# A nanobody against the copper chaperone PCu(A)C

Target, PCu(A)C from unclassified Ignavibacteria (possibly a single domain): MFYFLSILFFFFQTNGKISVENQWIRNAGKGMNTAFFAEVKNNSSKTDTLYKVASPLARLVQVHETFEENGMMGMREAGKLEIKHDETLQLKPRSFHVMLIGLKKDLKEGQIGEVTLFFKHAGAIKVKAKVKNMIR

Starting nanobody: QVQLVESGGGMVQPGGSLRLSCAASGFLFRYAGMSWVRRAPGKGPEWVSDIYTSSGLTWYADSVKGRFTISRDNAKNTLYLQMNSLKPEDTALYYCARQGNPDLGESWHWGQGTQVTVSS

Computed backbone of the complex, before any changes:
Amino acid sequence: MFYFLSILFFFFQTNGKISVENQWIRNAGKGMNTAFFAEVKNNSSKTDTLYKVASPLARLVQVHETFEENGMMGMREAGKLEIKHDETLQLKPRSFHVMLIGLKKDLKEGQIGEVTLFFKHAGAIKVKAKVKNMIR
Amino acid sequence: QVQLVESGGGMVQPGGSLRLSCAASGFLFRYAGMSWVRRAPGKGPEWVSDIYTSSGLTWYADSVKGRFTISRDNAKNTLYLQMNSLKPEDTALYYCARQGNPDLGESWHWGQGTQVTVSS
């Protein structure tokens, strides 16, 4: 299926596209909190919006942002995140990231975890991420 | 400096009730996940209950579900554990804990604990 460009001598483009790359999950024990990191690129011509995340790995899964209040660091649920055309949203430590809150089981280095990212236009994108012992 | 100070423990007969309190300072309490953990004599730590930061979502160990209620008062920076229908096996040192967040460089932190003894 392809999109049609509606001008003479042009074909419409039928695909909007989000790619998720370099995804990984920090290892952690059952009941602990951890995070999913990735690079999310909008390859389409339209702004898209990451509005929901899910995973079977944890009791609660949210996009979080880091903030400072009264000289102390904190994290809170981020709202919906817009990703402009050709923009890459960086989900990384001490920035925006997907929190996995209350792990249902141990996540050990080398295991594979699943996270689903929900975009307004691209729809649901299910990704697999390797569990790593990395922070850098 | 993070501080967690538990209170409200004591002796109670089986079937009785106690309410534990935990005064918190040195961190953004309303944005922190909080837990109760207990250690019975001769045993390792046992998770009791969690409360999340917003919405008040809560989770309980099966051994206390339906008998214990975790709650928080963000205006007073205080965490609570209401313990009803107490049993001898609930005898333990009860710790209040702030959940860790490695992305902020925060390890789990807990206080000195408050003793709960359930006996005839």

Residues are numbered sequentially along each chain, not by an antibody scheme. The site lay mostly on the target's strands. The binder's CDR1 covered target Phe67, Glu69, Met72 and Arg76, while CDR2 met target Arg59, Leu60, His64 and Ile101. CDR3 reached a methionine-rich surface formed by target Met32, Asn33, Met73, Gly74 and Met75.

All structures and binding outcomes here were computed, and none was measured. Each mutant was built on and compared with the best design so far, called the reference.

## The CDR1 and CDR2 contacts

The first mutant changed leucine 28 to tyrosine in CDR1, where the leucine had rested against target Phe67, Glu69 and Met72. Predicted affinity decreased sharply. The model could not place this binder reliably, so the idea that the larger ring did not fit remains a guess.

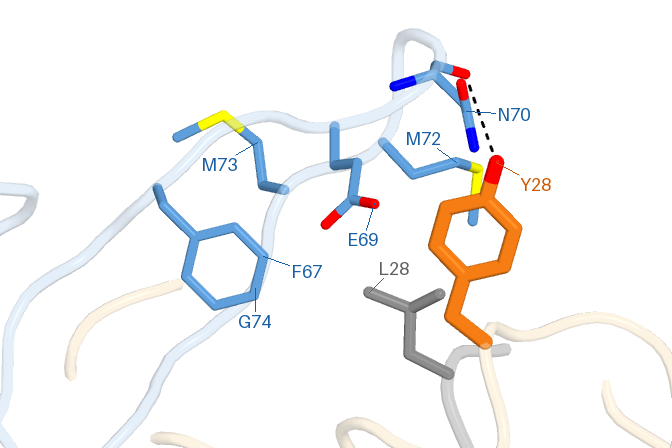
Leucine 28 to tyrosine near target Phe67, Glu69 and Met72, with the old side chain gray, the new one orange and target residues blue. Here and below, any dashes link polar atoms that lie close in one sampled model; a bond that most other predictions lack is treated as absent in the text.

Arginine 30 to tyrosine in CDR1 was paired with tryptophan 59 to tyrosine in CDR2. The arginine had formed a salt bridge with target Glu69, and the tryptophan had lain against target Arg59. The pair underperformed in silico. No dependable binding pose emerged, and either the lost charge or the smaller ring could have been responsible.

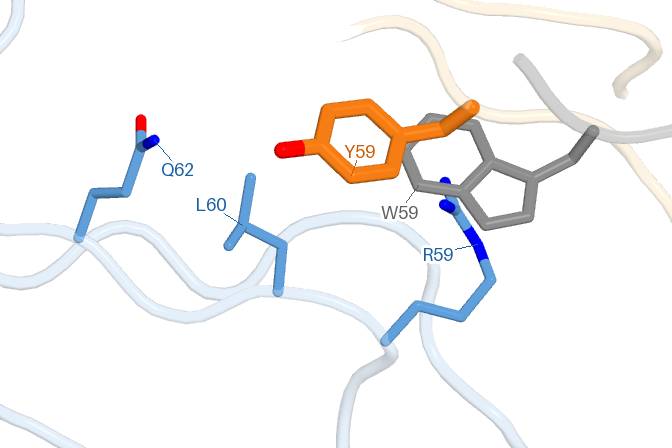
Tryptophan 59 to tyrosine, with target Arg59, Leu60 and Gln62.

## CDR3 and the methionine surface

In CDR3, asparagine 101 to arginine came with aspartate 103 to serine. Both original residues had touched target Met75. The calculation strongly favored this mutant, which became the reference. Binder Arg101 stayed on Met75, while Ser103 contacted target Phe37 and His97, hydrogen-bonded to that histidine, and made a backbone-to-backbone hydrogen bond with target Arg94. These contacts suggested that a small, neutral hydroxyl suited the spot, although this mutant did not separate the two mutations.

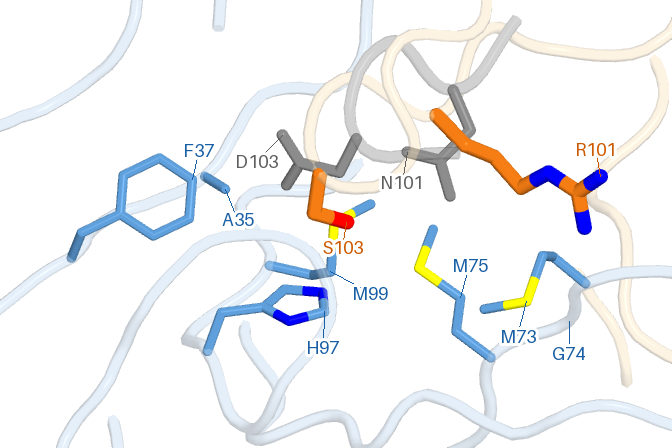
Aspartate 103 to serine and asparagine 101 to arginine, with target Phe37, Met75 and His97.

The next mutant combined arginine 101 to asparagine with tryptophan 108 to aspartate, replacing CDR3 residues that had touched target Met75 and Met32, respectively. By the model, it was less likely to bind. Binder Asn101 kept the Met75 contact and hydrogen-bonded to target Thr66, but Asp108 found no lasting partner, and binder Leu28 slipped off target Phe67 and Glu69. Uncovering the nonpolar Met32 may have contributed.

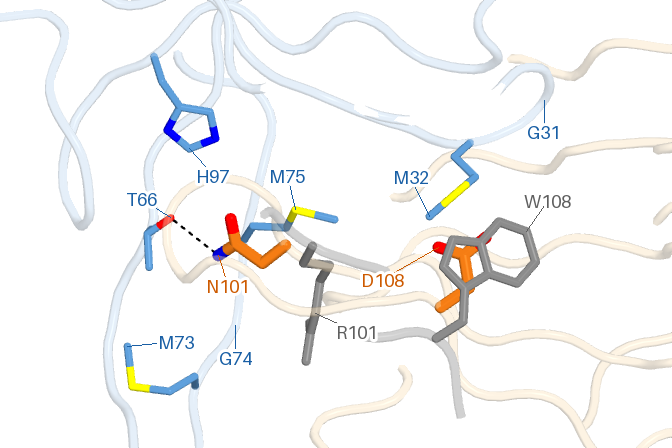
Arginine 101 to asparagine and tryptophan 108 to aspartate, with target Met32, Thr66 and Met75.

## Binder Tyr31, Tyr52 and the surrounding loops

Leucine 28 to asparagine was tried with tyrosine 52 to methionine. The leucine had contacted target Phe67, Glu69 and Met72, and the CDR2 tyrosine had covered target Leu60, His64 and Ile101. The mutant was heavily disfavored by the calculation. Its pose was too uncertain to interpret, though giving up both a nonpolar side chain and a broad ring plausibly disturbed two patches at once.

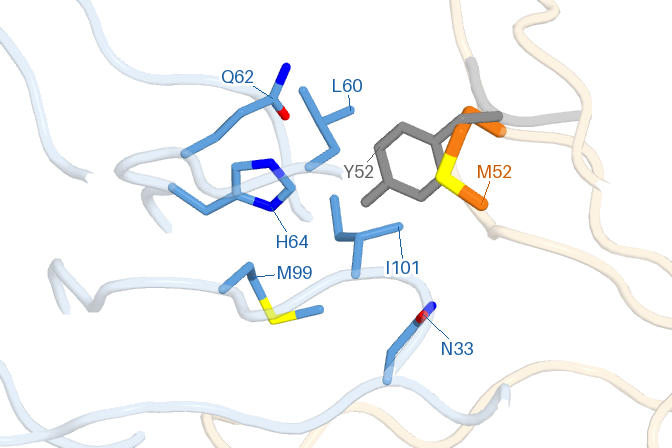
Tyrosine 52 to methionine, with target Leu60, His64 and Ile101.

A single CDR1 mutation, tyrosine 31 to phenylalanine, removed the hydroxyl from a ring lying against target Phe67 and Arg76. Predicted affinity was essentially unchanged, and the reference kept its tyrosine. The phenylalanine held both contacts, although binder Tyr52 and Trp59 lost touch with target Leu60. The hydroxyl therefore seemed dispensable.

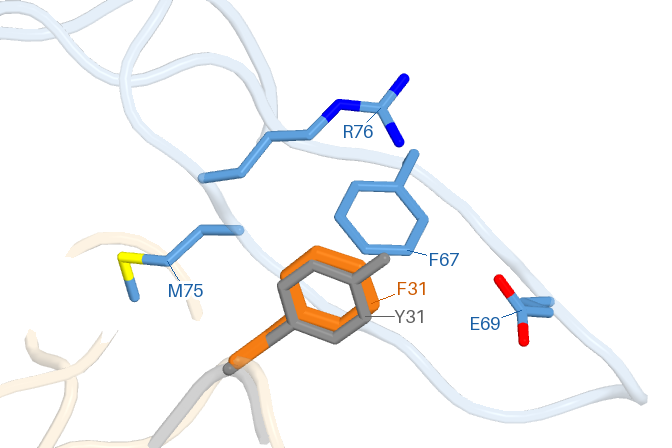
Tyrosine 31 to phenylalanine, with target Phe67 and Arg76.

Tyrosine 52 to glutamate and arginine 101 to glutamate came together. The tyrosine had sat on target Leu60, His64 and Ile101, and the arginine on target Met75. This mutant was far less likely to bind, by the model. Binder Glu52 only grazed target Ile101, whereas binder Glu101 still reached Met75. Lost ring packing and the cost of placing carboxylates by nonpolar surfaces were both plausible causes.

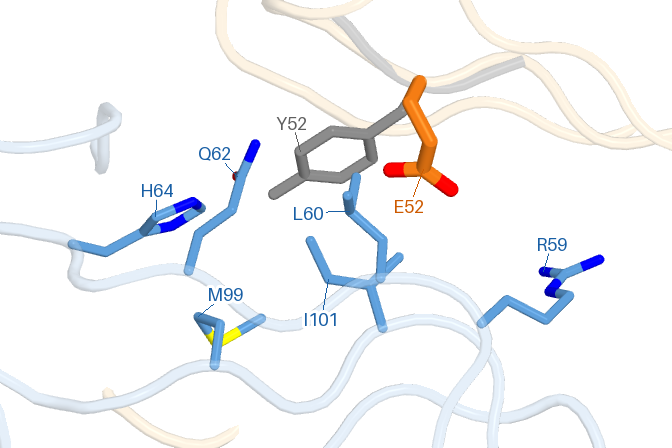
Tyrosine 52 to glutamate, with target Leu60, His64 and Ile101.

Another mutant joined phenylalanine 27 to isoleucine in CDR1 with arginine 101 to isoleucine in CDR3. The phenylalanine had only brushed target Met72, and the arginine had leaned on target Met75. It underperformed by a wide margin in silico. Each isoleucine kept its predecessor's contact, and the shifts elsewhere, including binder Tyr52 leaving target Leu60, offered no clear explanation. Branching next to the backbone might have strained either loop.

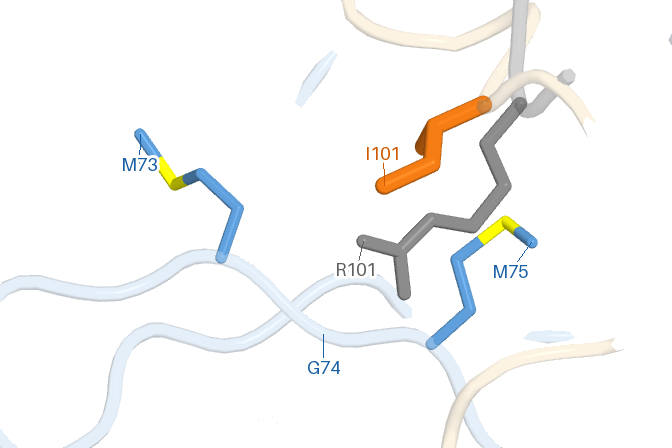
Arginine 101 to isoleucine, with target Met73, Gly74 and Met75.

Within CDR2, aspartate 50 to glycine accompanied tyrosine 52 to arginine. The aspartate had formed a salt bridge with target Arg59, and the tyrosine had spanned target Leu60, His64 and Ile101. Predicted affinity decreased. Binder Gly50 made no stable contact and Arg52 retained only Leu60, while binder Trp47 and Trp59 picked up target Gly31. Those additions apparently did not make up for the salt bridge and the ring.

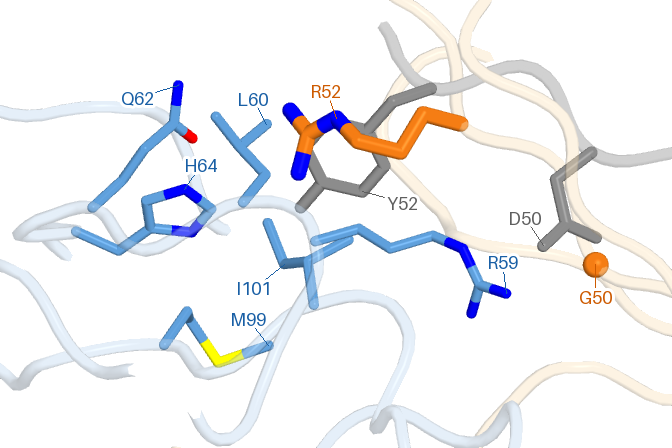
Tyrosine 52 to arginine and aspartate 50 to glycine, with target Arg59, Leu60 and His64.

In CDR1, glycine 26 to lysine was combined with tyrosine 31 to glycine. The original glycine had lain at the fringe of target Met72, and the tyrosine against target Phe67 and Arg76. The calculation disfavored the pair. Binder Lys26 had no consistent partner, and Gly31 traded the ring's contacts for a hydrogen bond between its backbone and that of target Met75, probably an insufficient replacement.

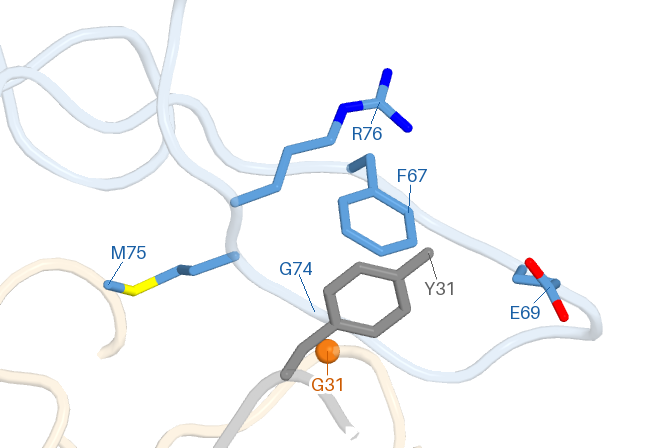
Tyrosine 31 to glycine, with target Phe67, Met75 and Arg76.

The same loop then received phenylalanine 27 to tyrosine and tyrosine 31 to asparagine. The phenylalanine had skimmed target Met72, and Tyr31 had covered target Phe67 and Arg76. Predicted affinity fell steeply. Binder Tyr27 remained marginal, and Asn31 kept Phe67 but lost Arg76. The missing ring may have mattered, but the contacts did not explain why this pair fared worse than the one with glycine at 31.

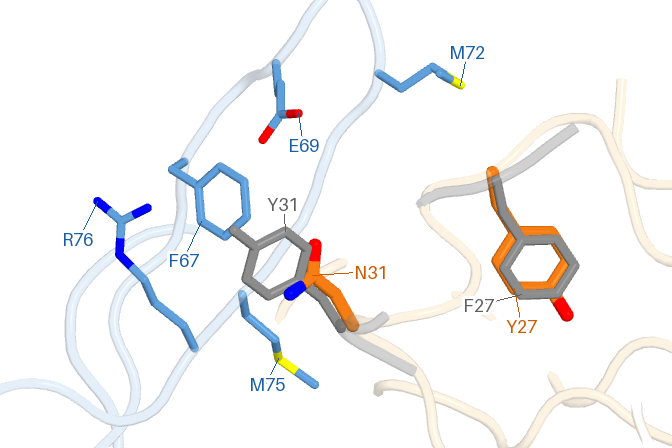
Tyrosine 31 to asparagine and phenylalanine 27 to tyrosine, with target Phe67, Met72 and Arg76.

## The center of CDR3

Serine 103 to tyrosine replaced the residue that had touched target Phe37 and hydrogen-bonded to target His97 and the Arg94 backbone. The model rated this mutant much less likely to bind. The ring spread across target Arg26, Thr34, Ala35, Phe37, Met75, His97 and Met99, but the serine's hydrogen bonds disappeared. So did a hydrogen bond from the binder Pro102 backbone to target Arg26, and the bridge from binder Arg30 to target Glu69. Broader packing apparently could not replace these polar contacts.

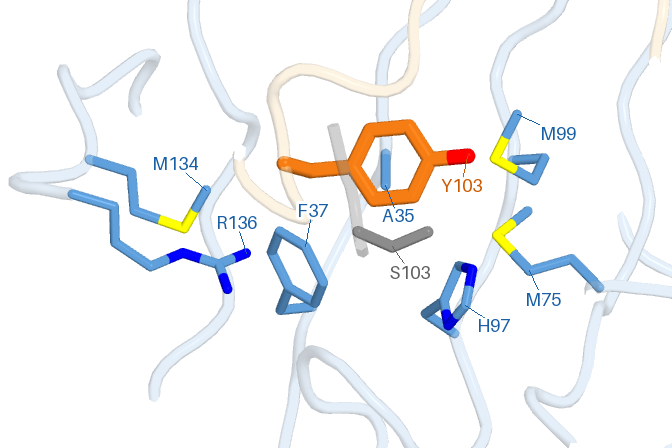
Serine 103 to tyrosine, with target Ala35, Phe37, His97 and Met99.

Arginine 101 to leucine changed a side chain that had rested on target Met75. The mutant outperformed the reference in silico and took its place. Leucine kept that contact, binder Pro102 gained target Ala35 and Met99 while losing its packing against Arg26, and binder Ser103 added a hydrogen bond to the target Arg94 backbone. An uncharged, nonpolar side chain probably suited the methionine and let the loop settle. The earlier isoleucine was also nonpolar, but it branched differently and came with a second mutation.

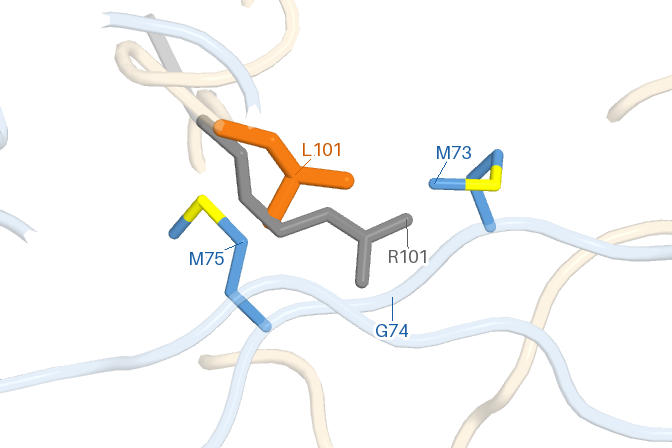
Arginine 101 to leucine, with target Met73, Gly74 and Met75.

Glycine 100 to threonine was paired with proline 102 to valine. The glycine had scarcely reached target Asn33, while the proline had nestled among target Asn33, Thr34, Ala35, Met75 and Met99. The calculation strongly disfavored this mutant. Binder Thr100 made only glancing contacts, and Val102 lost Met75. Glycine permits unusual backbone angles and proline restricts them, so either mutation may have upset the loop's shape.

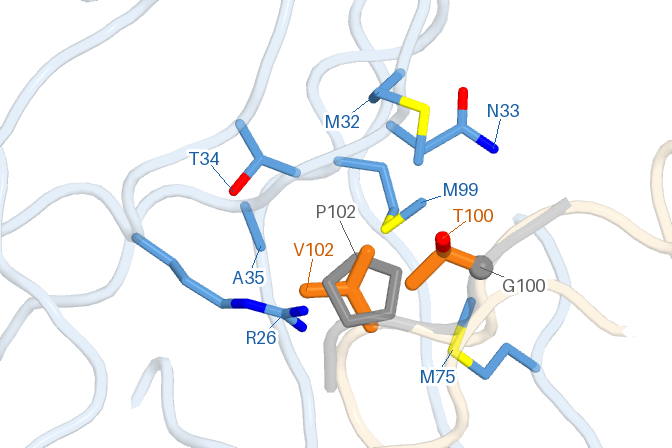
Proline 102 to valine and glycine 100 to threonine, with target Asn33, Ala35, Met75 and Met99.

Serine 103 to aspartate restored the starting residue where the serine had hydrogen-bonded to target His97 and the Arg94 backbone. A large decrease in predicted affinity followed. The aspartate hydrogen-bonded to target Thr66 and His97 and touched Met75, but lost the bonds to Arg94, and binder Leu104 left Thr66. This isolated the value of serine, at least beside Leu101. A likely reason is that a hydroxyl can donate a hydrogen bond and costs less to bury than a carboxylate.

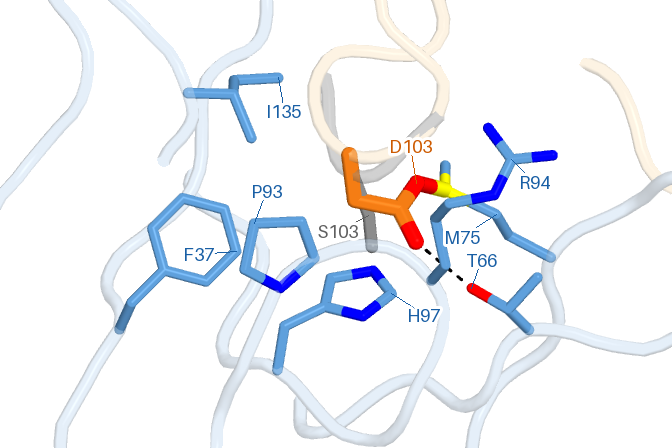
Serine 103 to aspartate, with target Thr66, Met75, Arg94 and His97.

## The whole interface

The best design carried asparagine 101 to leucine and aspartate 103 to serine. By the model, it was far more likely to bind than the starting nanobody, and its interface was predicted with moderate confidence.

Final nanobody: QVQLVESGGGMVQPGGSLRLSCAASGFLFRYAGMSWVRRAPGKGPEWVSDIYTSSGLTWYADSVKGRFTISRDNAKNTLYLQMNSLKPEDTALYYCARQGLPSLGESWHWGQGTQVTVSS

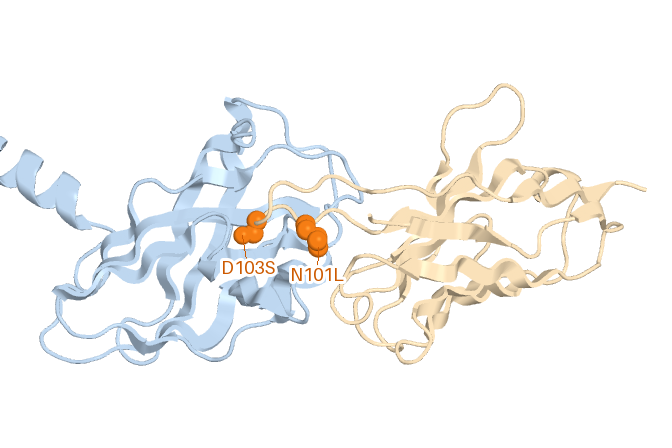
The final complex, with the target pale blue, the binder pale orange and the changed side chains, Leu101 and Ser103, as orange spheres.

The clearest preferences lay in CDR3. The predictions favored leucine at binder position 101 against target Met75, and a small, neutral serine at 103 bonded to target His97 and the Arg94 backbone. Binder Pro102, Leu104 and Trp108 covered the surrounding methionines, and Gln99 hydrogen-bonded to target Asn33.

Elsewhere, the predictions favored keeping aliphatic Leu28 by target Phe67 and Met72, and a ring at binder position 31, either tyrosine or phenylalanine, against target Phe67 and Arg76. In CDR2 they favored aromatic Tyr52 over target Leu60, His64 and Ile101, with acidic Asp50 and aromatic Trp59 at target Arg59, although this evidence came only from double mutants.

The calculation argued most directly against tyrosine at binder position 28 and tyrosine or aspartate at 103. With less certainty, it also disfavored a charge at 52 or 108, loss of the ring at 31, and replacement of binder Phe27 or the Gly100 and Pro102 pair.